Student: The target is ferredoxin:thioredoxin reductase from Alkalispirochaeta. The site mixes nonpolar side chains and exposed loop backbone with acidic and basic groups, so a binder must cover greasy surface while finding partners for the polar atoms it takes away from water.

The target sequence is: MKKRSLEETRRFIEQAARHYGWVPVQDQEFHDQIARGLTENVNRYGYYLCPCRDGEGLRQEDRDIICPCRYAAPDIDDHGQCFCGLFLSPGKAREGSPVSQIPERRPQNY

The starting 81-residue minibinder is: GEKEKVKKEYPHRVDILRKAAKDPEKLEIIREIYKALEKRDVKRVRELFQSDLILKLAIPLVKHAPLEIVREIVKEVLEAN

This is the structural model for those sequences.
Amino acid sequence: MKKRSLEETRRFIEQAARHYGWVPVQDQEFHDQIARGLTENVNRYGYYLCPCRDGEGLRQEDRDIICPCRYAAPDIDDHGQCFCGLFLSPGKAREGSPVSQIPERRPQNY
Amino acid sequence: GEKEKVKKEYPHRVDILRKAAKDPEKLEIIREIYKALEKRDVKRVRELFQSDLILKLAIPLVKHAPLEIVREIVKEVLEAN
């Protein structure tokens, strides 16, 4: 597989946000940190594993935390942002309020 | 050696630690992470990384690197600040 660039990841983020009606976080430095994590993960694992969680490195076991993760939509509904803070509701984006730590919605068994 | 392999494998995650250490609040958390690493308390180390919006980006280091190497990397970050 060809090595994915940071720019490809930026396009992925924009396309995902457009598809779901979300807005990418507007703090460019923070956006860059998340995007670099996604780039590292796609190059390591072959999929955009959530950069804010440690996965198993196996696509089947990680499928709920492949970006945009399964929990993004309900977190955006409840908090205006997903867990990583990468995707915002349109309302939060208009407010311009900074992203914050939100509770983990992913069930944890270990 | 082994520390340099981890830095090469996870360059962005190590950079997250370095950048986070510039923020006094996050530096305090990093100090607590070091204490937990000294005790080899892996669960507490993970909890501390996950407690912060930025520091949670470094959590793959805990799963994928030897704990002593993580401790050495964190020590370097603390000594630079």

How do they meet?

Tutor: Every structure and binding outcome here is a computed prediction rather than a measurement. The binder's L53, in a loop, and I54, K56 and L57, in helix 5, cover a patch including the target's F30, I34, P51 and C52. Around it, the binder's E9, R13, K19, R46 and K63 form salt bridges with the target's R44, E40, E29, D54 and E56, respectively. This design is our first incumbent, the best so far, on which each variant is built.

Student: Would L53F help or hurt the interaction with the target?

Tutor: Hurt, according to the prediction. The loop leucine rests against the target's F30, V99 and S100. With phenylalanine, the binder cannot be placed reliably, so there are no new contacts to interpret. Leucine stays.

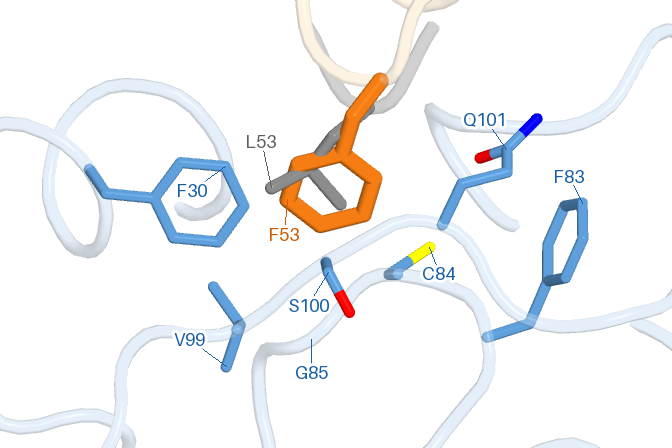
L53F, with the old side chain gray, the new one orange, and target residues including F30, V99 and S100 blue. Dashes in these pictures mark polar contacts in a single prediction; a bond that most other predictions lack is treated as absent in the text.

Student: Would ordering I54E give me a better binder than I have now?

Tutor: No, an equivalent one is predicted, so I54 stays. This helix 5 position exchanges nonpolar contact with the target's F30 for a hydrogen bond to its Q33, and the two may roughly cancel.

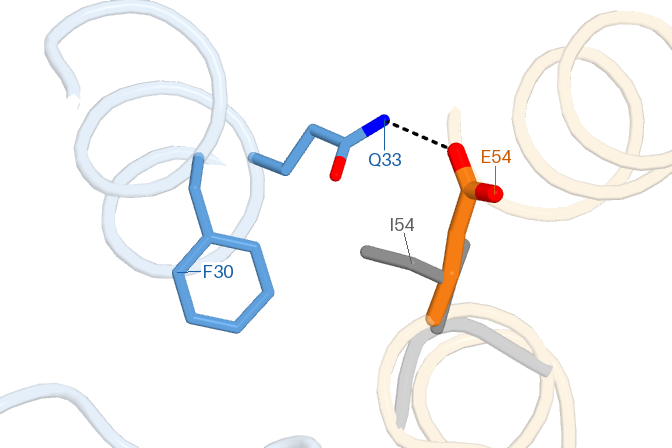
I54E beside the target's F30 and Q33.

Student: Claim: the K56R variant is a better binder than the incumbent. Agree or disagree?

Tutor: Agree, it is predicted to bind better and becomes the incumbent. Arginine keeps lysine's contact with the target's C52 and its hydrogen bonds to Q101 and the F83 backbone, though it no longer packs against F83. The binder's S51 and L53 now also engage Q101, and its H12 backbone bonds to the target's E40. Arginine's broad array of hydrogen-bond donors may help settle these loops together.

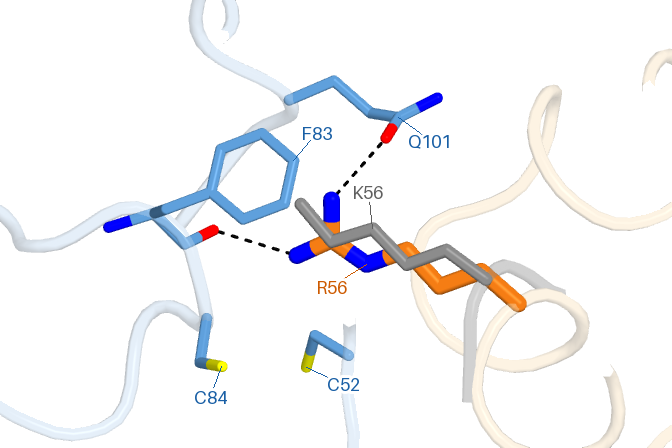
K56R among the target's C52, F83, C84 and Q101.

Student: With R56 in place, what happens to binding if we go with L53F?

Tutor: Predicted binding gets weaker. The ring keeps leucine's contacts with the target's F30, V99 and Q101 and adds C84 and S100, but the binder's H12 and S51 lose their new backbone hydrogen bonds. Accommodating it may shift the binder, and the substitution is dropped.

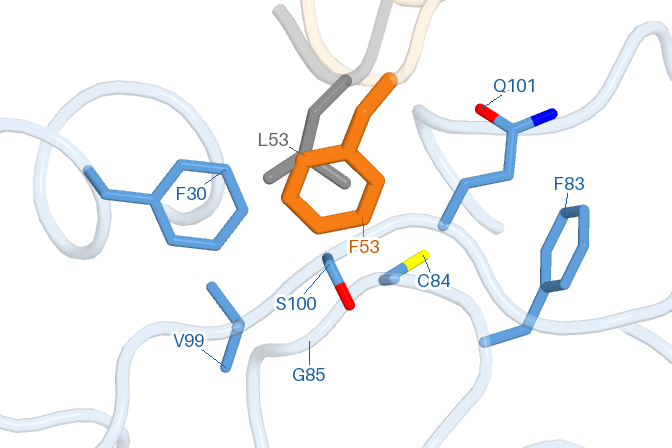
L53F with the target's F30, C84, V99, S100 and Q101.

Student: Would L57F help or hurt?

Tutor: It is expected to hurt, so L57 remains. This helix 5 leucine nestles against the target's I34, P51 and C52. Phenylalanine also reaches F30 and C84, but the binder's R56 loses touch with C52, and its S51 stops bonding to Q101. The larger ring seems to gain contact at its neighbours' expense.

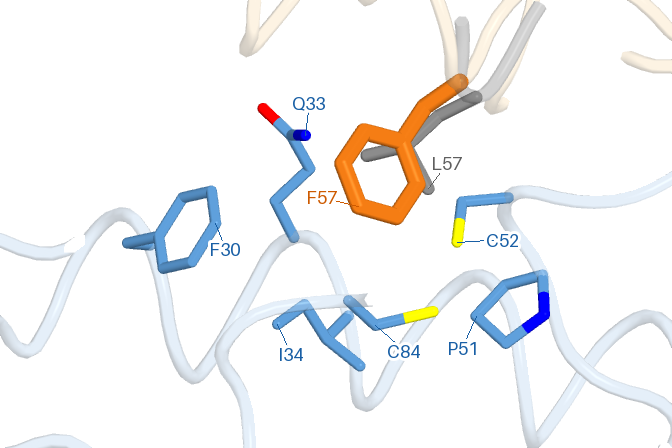
L57F amid the target's F30, I34, P51, C52 and C84.

Student: Would ordering D52Y give me a better binder?

Tutor: No, a worse one is predicted, and D52 stays. Either loop residue only grazes the target's Q101, so the cost may be indirect. Despite new contacts from H12 and L53, the binder's R56 loses its bond to the target's F83 backbone, and its I16 leaves the target's Q33.

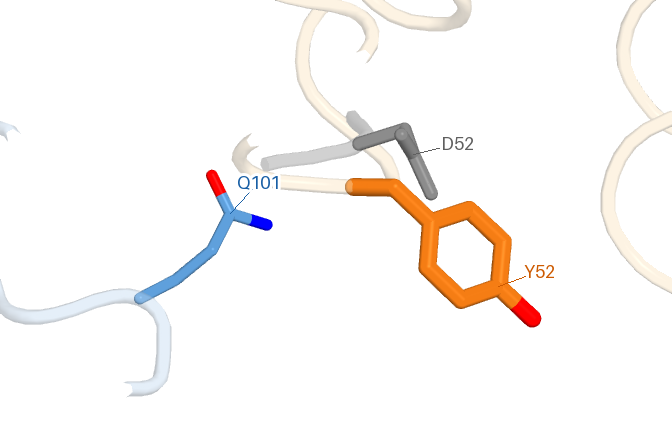
D52Y near the target's Q101.

Student: Claim: the R13K variant binds better than the incumbent. Agree or disagree?

Tutor: Agree, predicted binding is far better, and K13 is carried forward with R56. In helix 2, arginine pairs with the target's E40 and hydrogen-bonds to N41, but lies close to its positive R44. Lysine keeps just the E40 salt bridge. Relief of that repulsion plausibly outweighs the contacts given up.

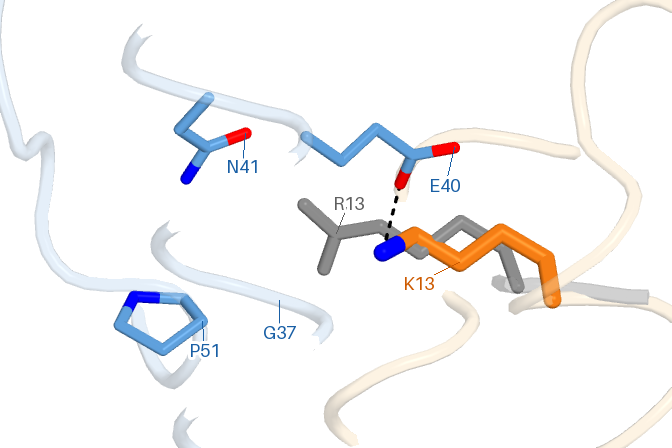
R13K alongside the target's G37, E40, N41 and P51.

Student: What happens if we go with L53F on this incumbent?

Tutor: Modelled binding weakens, so leucine stays. Phenylalanine adds the target's F30 and C84 to leucine's contacts, plus a backbone hydrogen bond to Q101. Polar contacts elsewhere come and go, with the salt bridge from binder D15 to target R36 among the losses. No single change clearly explains the result.

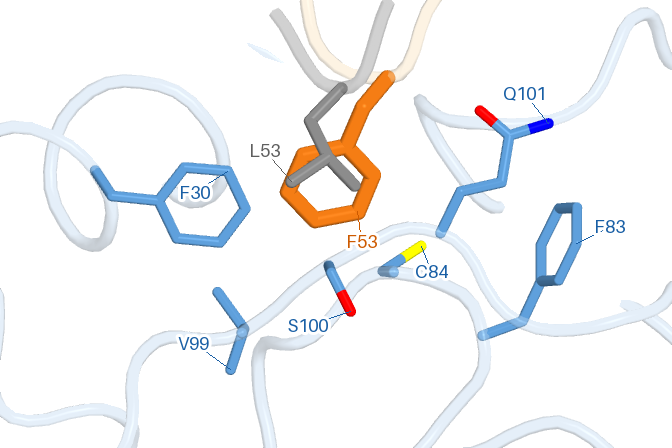
L53F surrounded by the target's F30, C84, V99, S100 and Q101.

Student: Would R56E help or hurt?

Tutor: Hurt badly, in the prediction, so R56 is retained. No dependable bound arrangement emerges. Arginine lies against the target's C52 and bonds to Q101 and the F83 backbone. Glutamate reverses the charge and cannot donate hydrogen bonds from its side chain, which probably undoes that anchorage.

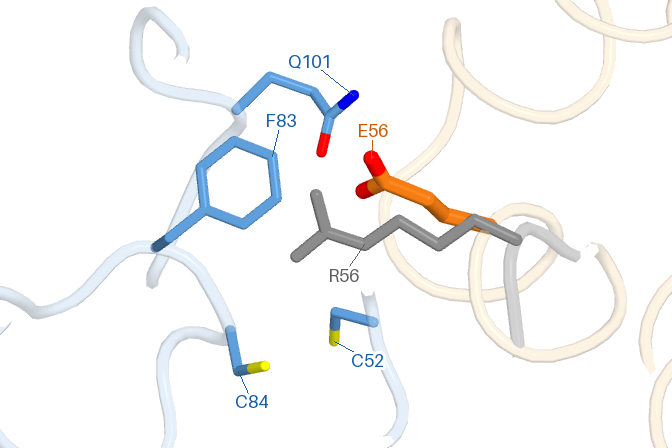
R56E with the target's C52, F83, C84 and Q101.

Student: Would ordering D15L get me a better binder?

Tutor: No, expect a worse one. This helix 2 aspartate forms a salt bridge with the target's R36, whereas leucine finds no lasting partner. Losing the charge pair is the likely cost, and D15 stays.

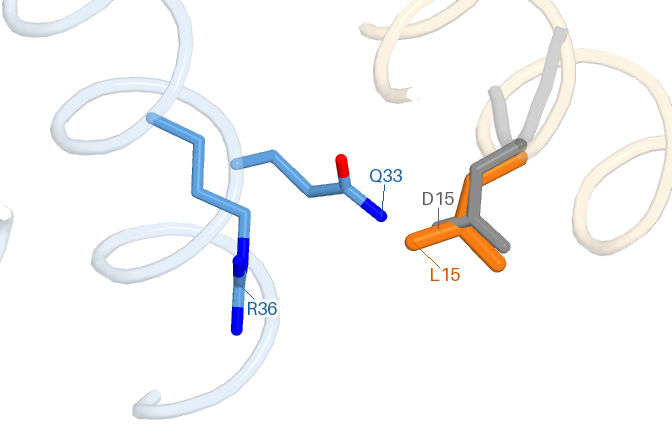
D15L near the target's Q33 and R36.

Student: Claim: K5E/K13Y/R46K binds better than the incumbent. Agree or disagree?

Tutor: Agree, it is computed to bind better, and all three substitutions enter the incumbent. Position 5, in helix 1, has no stable target contact either way. Y13 lies against the target's E40 instead of forming a salt bridge, while K46, in helix 4, preserves the bridge to the target's D54. The binder's K19 also pairs with the target's E29, and its Q50 bonds to the C52 backbone. Since the substitutions arrive together, none can take the credit alone.

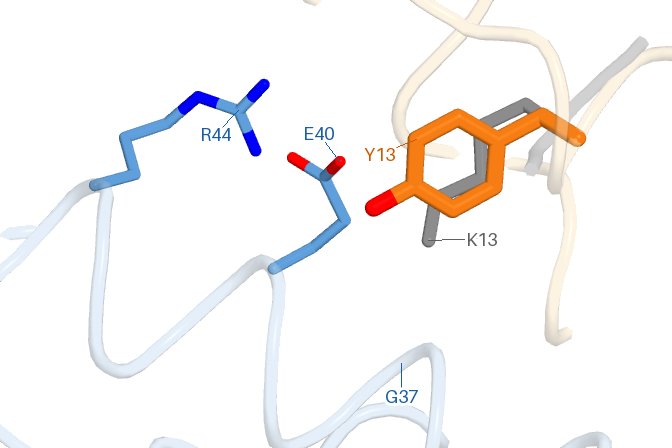
K13Y beside the target's G37, E40 and R44.

Student: What happens to binding with L53E/R56W/H64D?

Tutor: It is predicted to get far weaker, with no trustworthy placement, so the incumbent stands. L53E puts charge where leucine covers the target's F30 and V99. R56W puts a bulky ring where arginine bonds to the target's F83 backbone. H64D removes a helix 5 histidine that touches the target's R44 and bonds to Y45. Any of these could contribute.

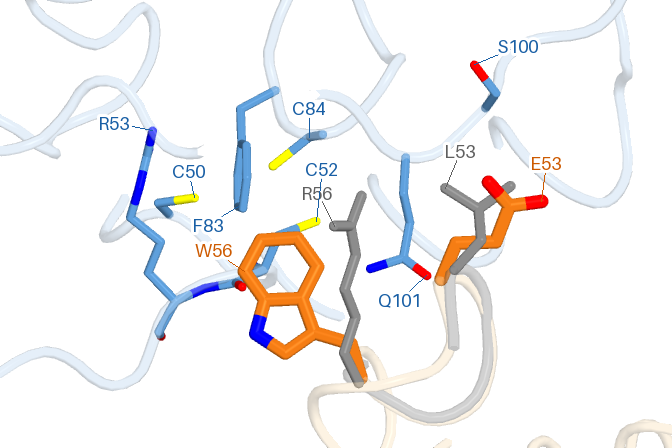
R56W and L53E, laid onto the earlier design's pose, with the target's C52, F83, C84, S100 and Q101.

Student: Would K75L help or hurt?

Tutor: Neither, really, as modelled. Both side chains at this helix 6 position lack a persistent partner on the target, and K75 stays.

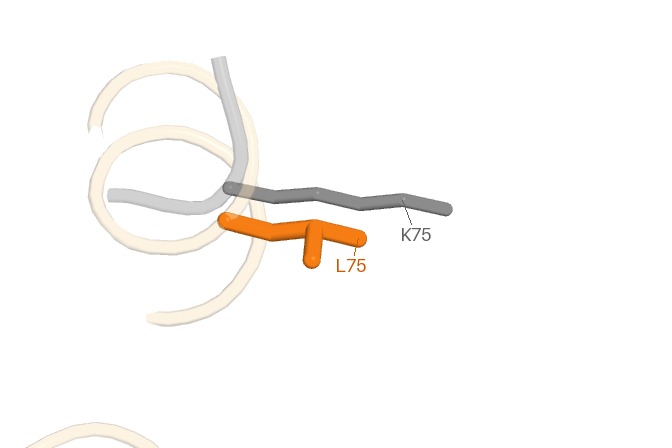
K75L, with no target residue close enough to draw.

Student: Would ordering P11E/L53F/R71K give me a better binder?

Tutor: No, the prediction is an equivalent binder, so nothing is adopted. Positions 11 and 71, in helices 2 and 6, make no regular target contact before or after. F53 adds the target's C84 to leucine's contacts, while the binder's Y13 gains a hydrogen bond to E40 and its L57 leaves Q33. The contacts do not establish why phenylalanine is tolerated in this company.

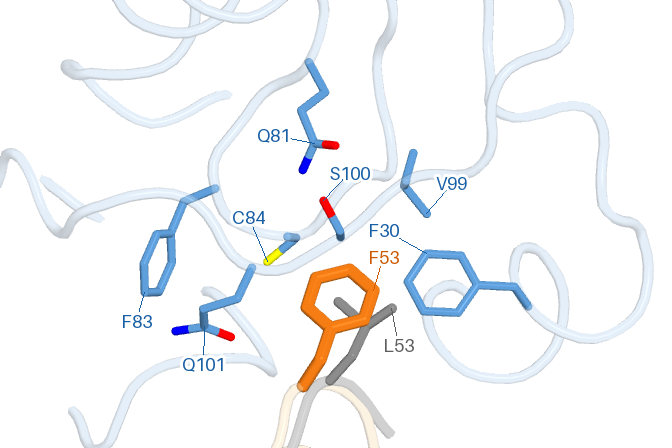
L53F among the target's F30, C84, V99, S100 and Q101.

Student: Claim: the R40K variant binds better than the incumbent. Agree or disagree?

Tutor: Disagree; it is predicted to be about equal. This binder loop position keeps its positive charge and holds onto nothing on the target in either form. R40 stays.

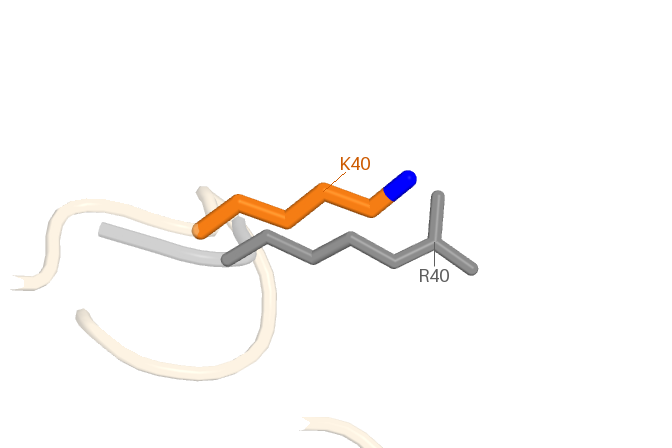
R40K, with no target residue near enough to show.

Student: What happens if we go with Y13V/D52E/K63E?

Tutor: Computed binding gets much weaker, the pose becomes uncertain, and the variant is discarded. Valine removes the ring lying on the target's E40, while D52E lengthens a residue that only brushes Q101. K63, in helix 5, pairs with the target's D54 and bonds to its G55 backbone, so glutamate there would set acid against acid. That repulsion is plausible, but its share cannot be separated out.

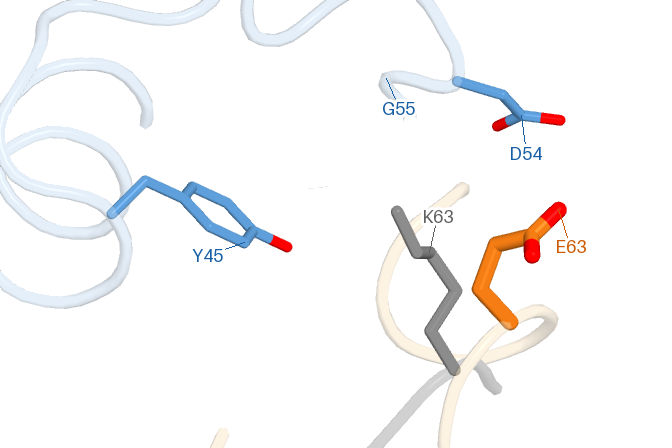
K63E beside the target's Y45, D54 and G55.

Student: Would E28K help or hurt?

Tutor: Neither, in the prediction, so E28 stays. This helix 3 position has no sustained target contact with either charge, which probably explains the indifference.

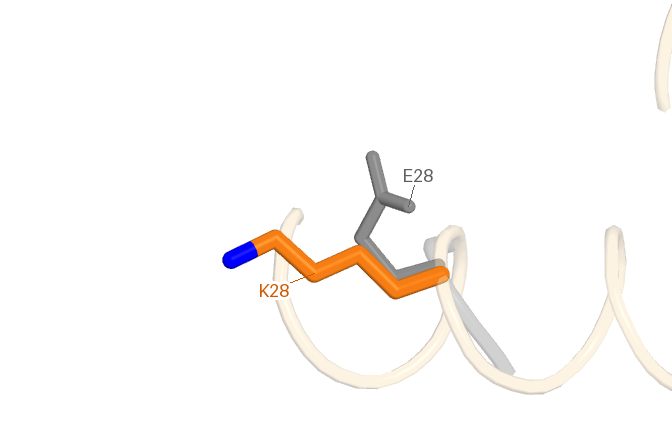
E28K, with no target residue within drawing range.

Student: Would ordering I16V/R56K/L57N give me a better binder?

Tutor: No, a far worse one is predicted, and the incumbent stays. V16, in helix 2, gains contact with the target's Q33, and K56 still reaches its C52 and F83 backbone. N57 keeps only Q33, giving up leucine's contacts with I34, P51 and C52. A polar amide probably suits that greasy patch poorly, though the variant also reverses the earlier favorable K56R, so the blame cannot be assigned to one substitution.

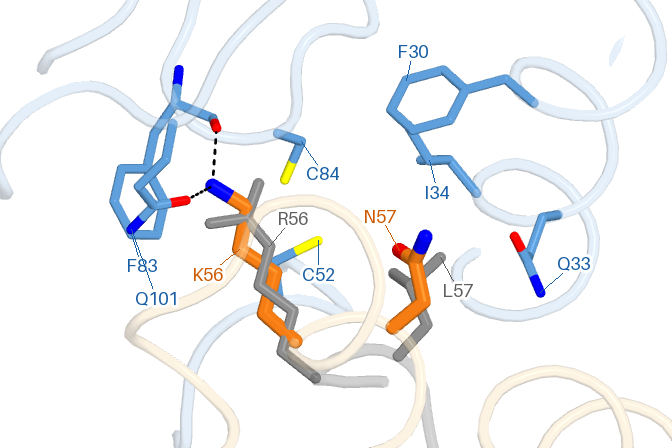
R56K and L57N with the target's Q33, I34, C52, F83 and Q101.

Student: Which design is best overall?

Tutor: The one carrying K5E/R13Y/R46K/K56R relative to the start. It is predicted to bind far better than the starting design, with a confidently modelled interface.

Its sequence is: GEKEEVKKEYPHYVDILRKAAKDPEKLEIIREIYKALEKRDVKRVKELFQSDLILRLAIPLVKHAPLEIVREIVKEVLEAN

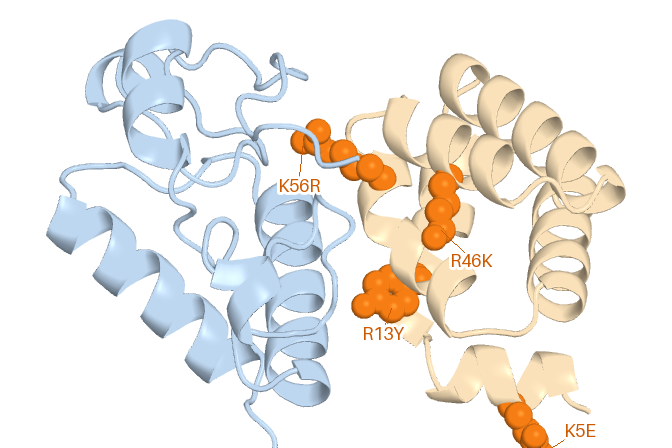
The whole final complex, with the target pale blue, the binder pale orange, and side chains that differ from the start as orange spheres.

Student: What does this target want from a binder?

Tutor: The predictions favor leucines at binder positions 53 and 57, covering the target's F30 and V99 and its I34, P51 and C52, respectively. Between them, they favor arginine at 56, bonding to the target's F83 backbone. Position 54 accepts either isoleucine or glutamate.

Around that core, the favored design offers K46 and K63 to the target's D54, and K19 to its E29. The binder's H12 meets the target's Q33 and R36, and its H64 meets R44 and Y45, though none of these five is varied alone. At binder position 13, facing the target's E40, lysine is preferred to arginine, and tyrosine works alongside K5E/R46K. At 15, aspartate is preferred to leucine.

The predictions argue against glutamate at 56, tyrosine at 52 and phenylalanine at 57, while phenylalanine at 53 at best breaks even in combination. Less certainly, they discourage polar side chains at 53 or 57 and an acid at 63. Single substitutions away from the interface change little, and a larger side chain touching more of the target is no assurance of better predicted binding.